# Designing a minibinder against a Polyangiaceae DUF302 protein

The target is a DUF302 domain-containing protein from Polyangiaceae.

Target sequence: MKEHNRLRIERLTARYARRIEETRPTAEAEFLREFDALRERVLRPQMEEFAGELRKAGHAPRLVFDEGHGRPSIELALGLREATATRNVVGFCVIRWTGYPLQVLAYLEVNPTPFDLDRFARPADVSPERVEQLLVEAIEQILVCNAP

Starting minibinder: SEPSETSRRLAERFEKKLREYEEQYKALGAPEEFKELKKEQKRRIKEYLKDPKAFKPAIETLYKIKMKAQRIAEQ

Folding the sequences together gives this model.
Amino acid sequence: MKEHNRLRIERLTARYARRIEETRPTAEAEFLREFDALRERVLRPQMEEFAGELRKAGHAPRLVFDEGHGRPSIELALGLREATATRNVVGFCVIRWTGYPLQVLAYLEVNPTPFDLDRFARPADVSPERVEQLLVEAIEQILVCNAP
Amino acid sequence: SEPSETSRRLAERFEKKLREYEEQYKALGAPEEFKELKKEQKRRIKEYLKDPKAFKPAIETLYKIKMKAQRIAEQ
């Protein structure tokens, strides 16, 4: 390789490195990355634990990720044996409104009607203890609504 | 019988949402549009505290309040 070609390649790779550095995450990208961490470290493990209990009771629970294209989310679909054709879920998602900061929404649905359980300004505000409380409350209420 | 802890907490959530919508209707210049909906939701919350199976009517009324506020805001 000729020396001037080596120097051209070195300048191009340095330019790409500067461009990568200049595209560091914005505040919104940081929020979304923090939500992904919350989802994998807290929400998913707890939802799997409750799913295990629902399976022991004969239900067919499922975890569903990213319901809808522009809405990062995780939800536990209860898969109730007595209500197989209905949507009964508890979940957490990112809410985005024009001109407003991103938030985390905890929600439930008892087919087809949604209900907001709580809102959080940042993913870091969502404690493991609060998640357990919300999941228990939502699951209990959904089971009561679907009891014979 | 006494409402469960879950029912009490969710009823408090219903009451909080109702207060938030009342302020939203006032900000939209339509407090009169909220009056009968507020009465209906208060009744649904009371029924829910007596019978947790009445949860679905309570969330349906709250959803109706939300949809009406959106229609007013779009006018």

All structures and outcomes described here are computed predictions, not measurements.

## The helical face and its margins

The first design combines Thr6→His, Phe14→Tyr and Phe55→Ser, and is predicted to reduce affinity sharply. In the starting binder, our baseline, Thr6 hydrogen-bonds to target Glu140, Phe14 rests on target Phe115, and Phe55 lies against target Leu108, Val110, Phe115, Gln141 and Cys145. The variant has no reliable docked position. Removing a ring from that largely nonpolar patch is a plausible cause, but the mutations are not tested separately.

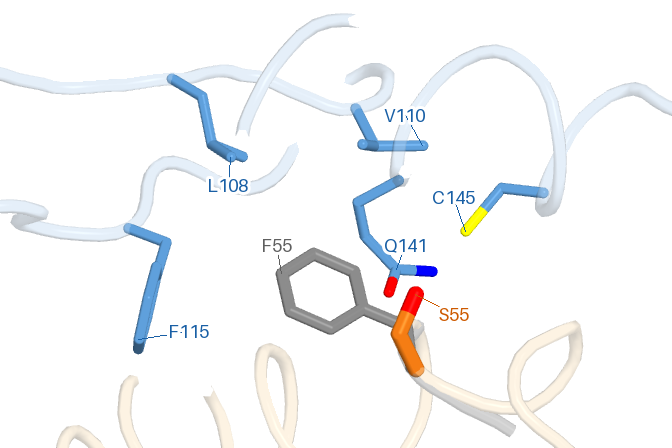
Phe55→Ser, laid onto the baseline pose near target Leu108, Val110, Phe115, Gln141 and Cys145, with the old side chain gray, the new one orange and target residues blue. The close-ups each come from a single predicted structure, whose polar contacts are dashed; the text follows the consensus of the predictions, so the two can differ.

Predicted affinity after Tyr48→Ser, Phe55→Thr and Ile59→Ser turns out far lower. Binder position 48 loses its hydrogen bond to target Gln141, and Thr55 packs only on target Cys145. Ser59 trades packing on target Thr113 and Phe115 for hydrogen bonds to Val110 and Thr113, and the binder shifts. These polar contacts seem a poor substitute for the lost nonpolar surface.

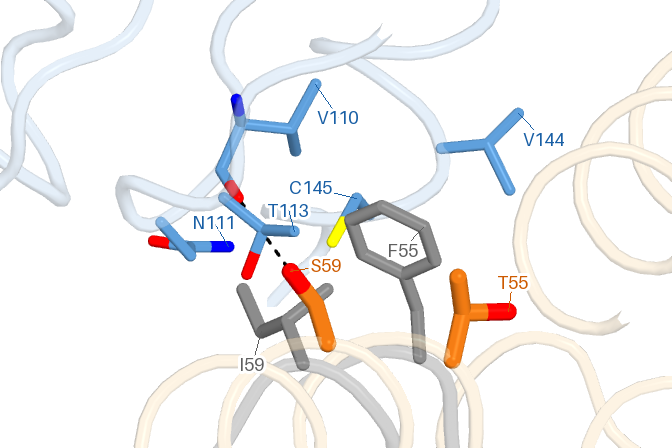
Phe55→Thr and Ile59→Ser near target Val110, Thr113 and Cys145, with the old binder laid onto the new pose.

With Ser7→Pro, binding is expected to fall far below the baseline. The binder's Ser7 only grazes target Gln141, yet the variant cannot be placed with confidence. Proline lacks a backbone amide hydrogen and may distort the first helix.

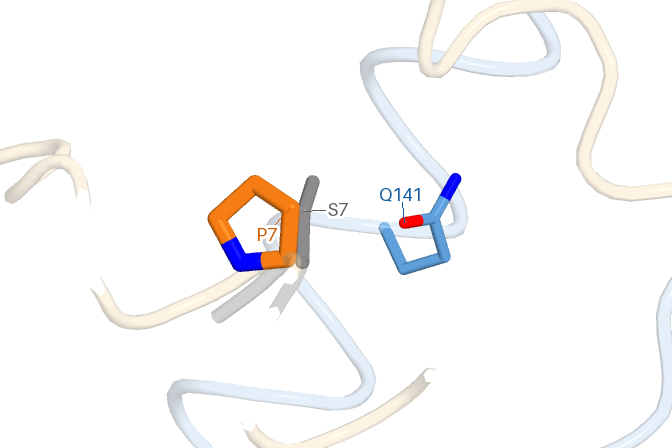
Ser7→Pro beside target Gln141, laid onto the baseline pose.

For Glu60→Phe, the predicted direction is steeply downward. Glu60, in the binder's third helix, just brushes target Thr113, and with phenylalanine no dependable pose emerges. So slight a contact does not explain the loss.

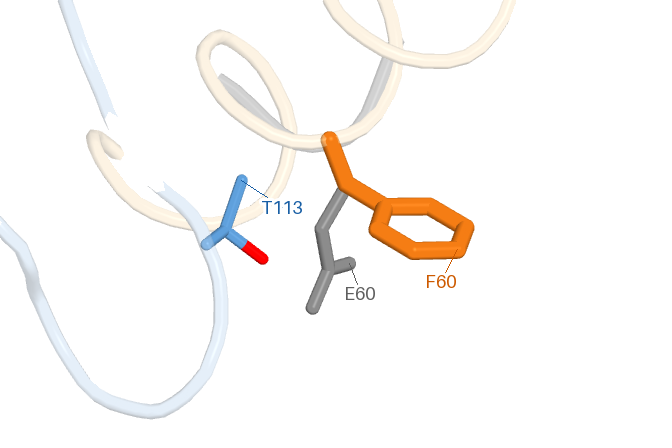
Glu60→Phe beside target Thr113, laid onto the baseline pose.

## Along the target strand

All told, the Lys17→Gln variant is predicted to bind more strongly. Lys17, in the binder's first helix, forms a salt bridge with target Asp116 but also sits near the positive target Arg119. Neutral glutamine hydrogen-bonds to the Asp116 backbone instead, and relief from repulsion may outweigh the lost ion pair. This design becomes the baseline.

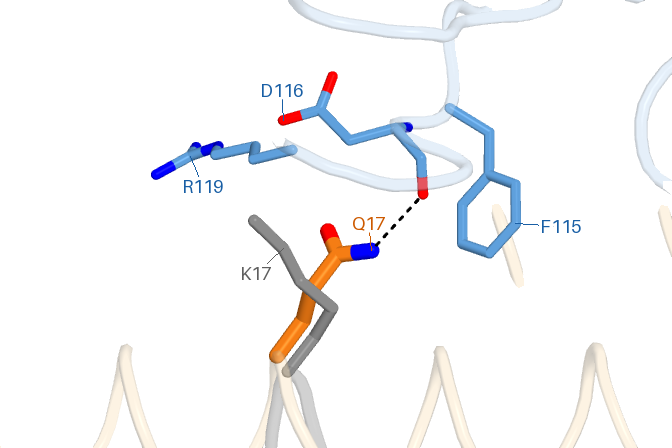
Lys17→Gln with target Phe115, Asp116 and Arg119.

Taken together, Arg9→Lys, Leu10→Phe and Tyr48→Leu make little difference to predicted binding. Lys9 keeps the salt bridge to target Glu137. Phe10 reaches beyond target Gln141 to Leu108, Phe115, Leu117 and Glu137, while Leu48 gives up tyrosine's hold on Gln141. Gains and losses may cancel, and the baseline stays.

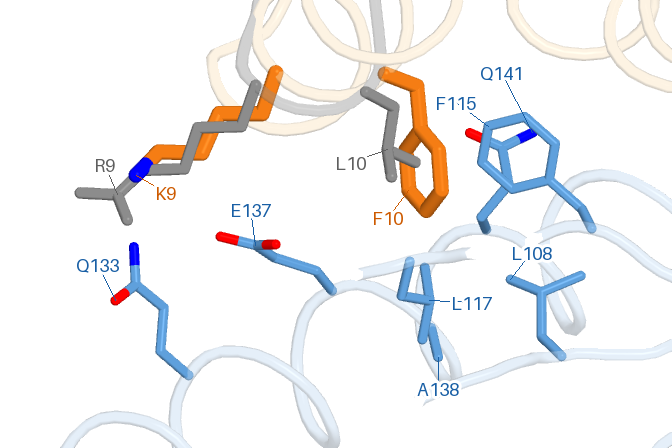
Leu10→Phe and Arg9→Lys among target Leu108, Phe115, Leu117, Glu137 and Gln141.

The combination of Tyr48→Lys, Lys56→Tyr and Ile59→Leu is strongly affinity-reducing in the model. Lys48 still hydrogen-bonds to target Gln141 but no longer packs against it. Tyr56 exchanges a hydrogen bond to the target Asn111 backbone for packing on Val110, Asn111 and Cys145, while Leu59 keeps isoleucine's partners. The lost hydrogen bond or the altered side-chain shapes could be responsible.

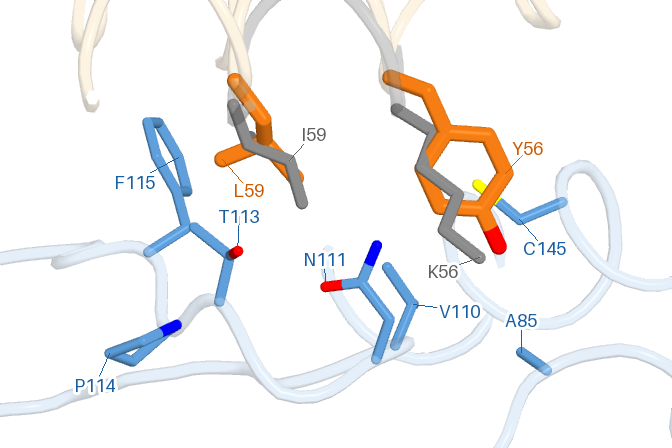
Lys56→Tyr and Ile59→Leu near target Val110, Asn111, Thr113, Phe115 and Cys145.

Computed affinity following Ile59→Phe alone is much lower. The ring retains target Thr113 and Phe115 and adds Asn111 and Pro114, but the binder's Lys56 loses its hydrogen bond to the Asn111 backbone. Touching more of the target need not improve the fit, and this site appears to suit isoleucine's compact, branched shape.

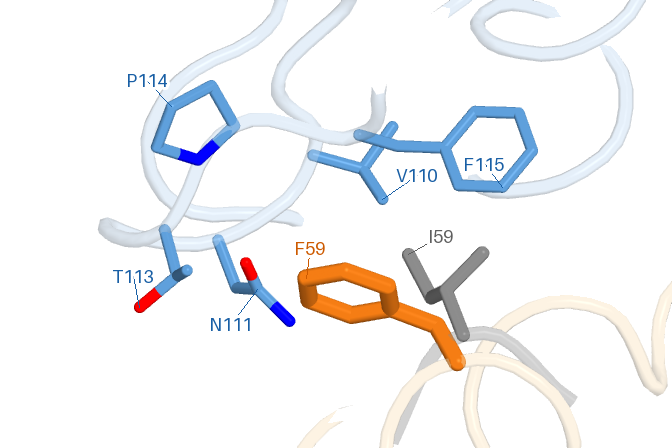
Ile59→Phe with target Val110, Asn111, Thr113, Pro114 and Phe115.

With Phe14→Leu, binding is expected to rise above the baseline. Leucine packs on target Phe115, as the ring did. Elsewhere, binder Ile59 now reaches target Val110, and binder Lys53 packs on target Ala147 and hydrogen-bonds to its backbone. A smaller hydrophobic side chain may let the binder settle more closely. Leu14 joins Gln17 in the baseline.

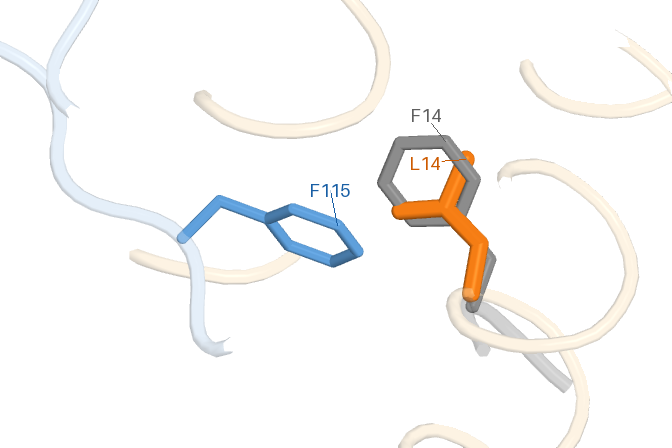
Phe14→Leu against target Phe115.

## The binder's loop and third helix

Pro52→Asn sends predicted binding sharply downward. Pro52, in the loop before the binder's third helix, packs on target Val144 and hydrogen-bonds through its backbone to target Gln141. Asparagine only skims these residues, and neighboring Lys53 lets go of target Ala147. Proline probably supplies both a nonpolar surface and the rigidity that positions the loop.

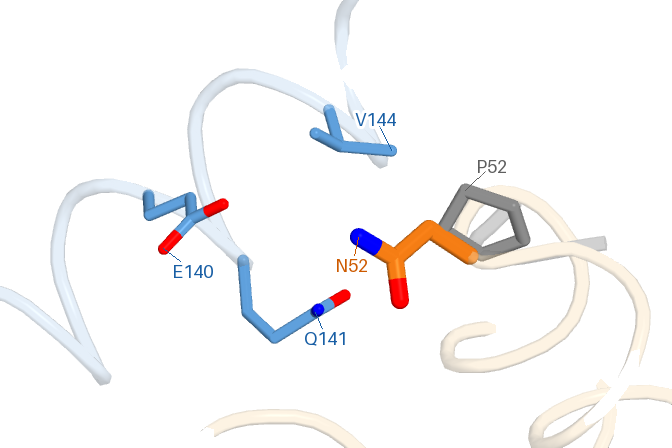
Pro52→Asn near target Glu140, Gln141 and Val144.

Overall, the Glu60→Arg variant is predicted to bind about as well as the baseline. Binder Glu60 now packs on target Thr113, whereas arginine scarcely reaches it. Binder Lys56 gains contact with target Val110 as Ile59 loses it. Tolerance of a charge reversal suggests that the negative charge is not essential here. The mutation is not kept.

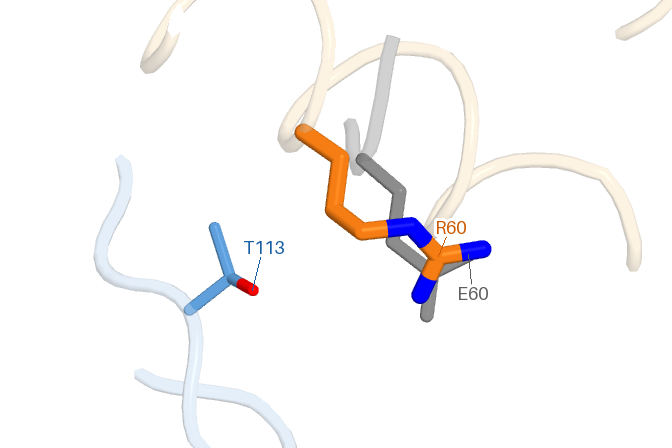
Glu60→Arg beside target Thr113.

Phe55→Met amounts to a large loss for predicted binding. Methionine still touches target Phe115 and Gln141 but misses Leu108 and Cys145, and binder residues 59, 60 and 63 lose packing along the target strand. Hydrophobicity alone seems insufficient: the broad, rigid ring probably spans the patch and steadies the third helix.

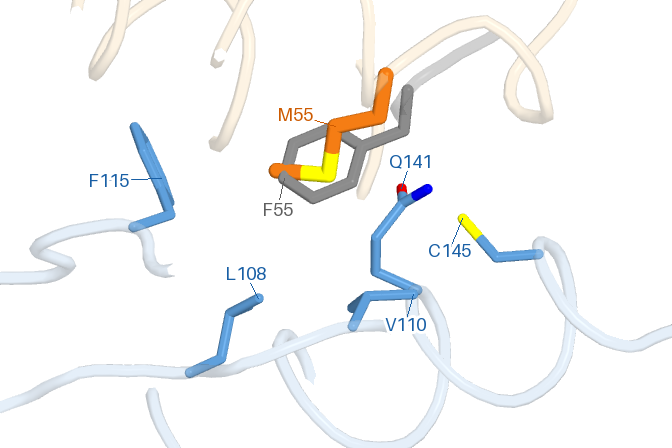
Phe55→Met among target Leu108, Val110, Phe115, Gln141 and Cys145.

## Around target Phe115

The design with Leu10→Ala, Leu14→Ala and Glu60→His is predicted to lower affinity greatly. Ala10 has only a faint contact with target Gln141, where leucine packed, and His60 loosens from target Thr113. Ala14 still meets target Phe115, but with only a methyl group. Shrinking both leucines may leave the first helix underpacked, although histidine could also contribute.

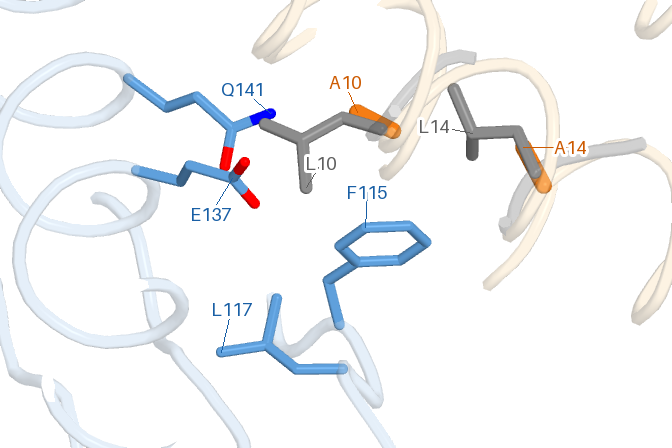
Leu10→Ala and Leu14→Ala near target Phe115, Leu117, Glu137 and Gln141.

Predicted affinity following Leu10→Asn, Glu60→Gln and Tyr63→Glu comes out higher. Asn10 gives up packing on target Gln141 and lies lightly against it, Phe115 and Leu117. Gln60 and Glu63 preserve the contacts with target Thr113 and Pro114, respectively. Binder Arg13 gains a salt bridge to target Glu137, but it also does so in the preceding design, so the contacts offer no clear explanation. All three mutations enter the baseline, with none individually credited.

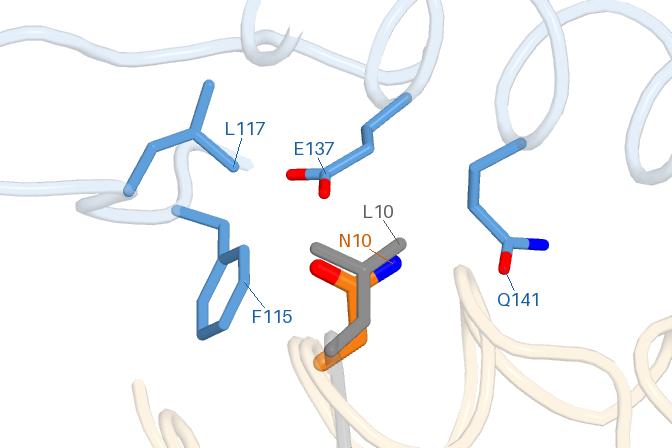
Leu10→Asn near target Phe115, Leu117, Glu137 and Gln141.

With Arg13→Lys, Tyr48→Val and Leu62→Ile, binding is expected to drop well below the baseline, and the docking becomes uncertain. Besides pairing with target Glu137, Arg13 packs on Phe115 and Leu117 and hydrogen-bonds to the Leu117 backbone. Lysine keeps the charge but may not manage all these roles. Valine cannot make Tyr48's hydrogen bond to target Gln141, and isoleucine reshapes a contact with Phe115, so the cause may be shared.

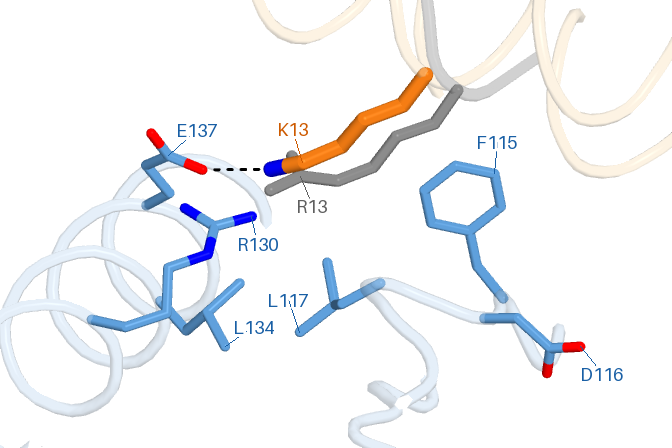
Arg13→Lys near target Phe115, Leu117, Arg130 and Glu137, laid onto the baseline pose.

For Phe55→Met, Gln60→Leu and Leu62→Phe, the computed direction is strongly downward. Met55 misses target Leu108, Val110 and Cys145, Leu60 hardly meets target Thr113, and Phe62 fails to maintain leucine's packing on target Phe115. Since Phe55→Met is costly on its own, it may account for much of the decline.

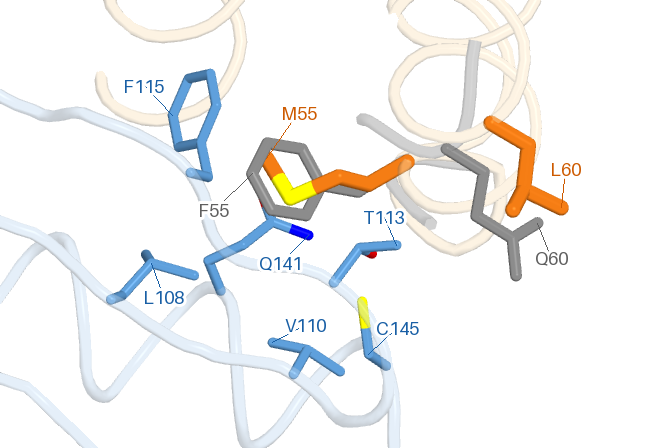
Phe55→Met and Gln60→Leu near target Leu108, Val110, Thr113, Phe115 and Cys145.

## The assembled interface

The best design carries Leu10→Asn, Phe14→Leu, Lys17→Gln, Glu60→Gln and Tyr63→Glu. Its interface is modelled with confidence, and it is predicted to bind far better than the starting binder.

Final sequence: SEPSETSRRNAERLEKQLREYEEQYKALGAPEEFKELKKEQKRRIKEYLKDPKAFKPAIQTLEKIKMKAQRIAEQ

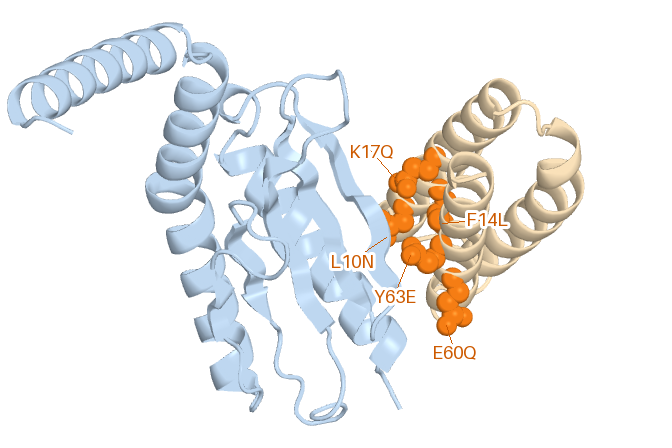
The whole final complex, with the target pale blue, the binder pale orange and side chains that differ from the start shown as orange spheres.

The predictions favor a closely fitted hydrophobic core around target Phe115. On the binder, this means an aromatic ring at 55 that extends to target Leu108, Val110 and Cys145, isoleucine at 59, and leucine over phenylalanine at 14. Leu62 and Arg13 complete this packing, though neither is tested alone. Pro52 is preferred in the loop against target Val144 and Gln141.

Around the core, the favored design pairs binder Arg9 and Arg13 with target Glu137, and hydrogen-bonds Thr6 to target Glu140 and Tyr48 to target Gln141. Binder Arg13, Gln17, Lys53 and Lys56 hydrogen-bond to the target backbone, with neutral glutamine preferred to lysine at 17, near target Arg119. Position 60 accepts the long polar side chains of glutamate, glutamine and arginine, and positions 10 and 63 can be polar, at least in combination.

The predictions argue against proline at binder position 7, phenylalanine at 59 or 60, and replacing Pro52 or Phe55. They reward side chains that fit their sites, even when a larger one would touch more of the target.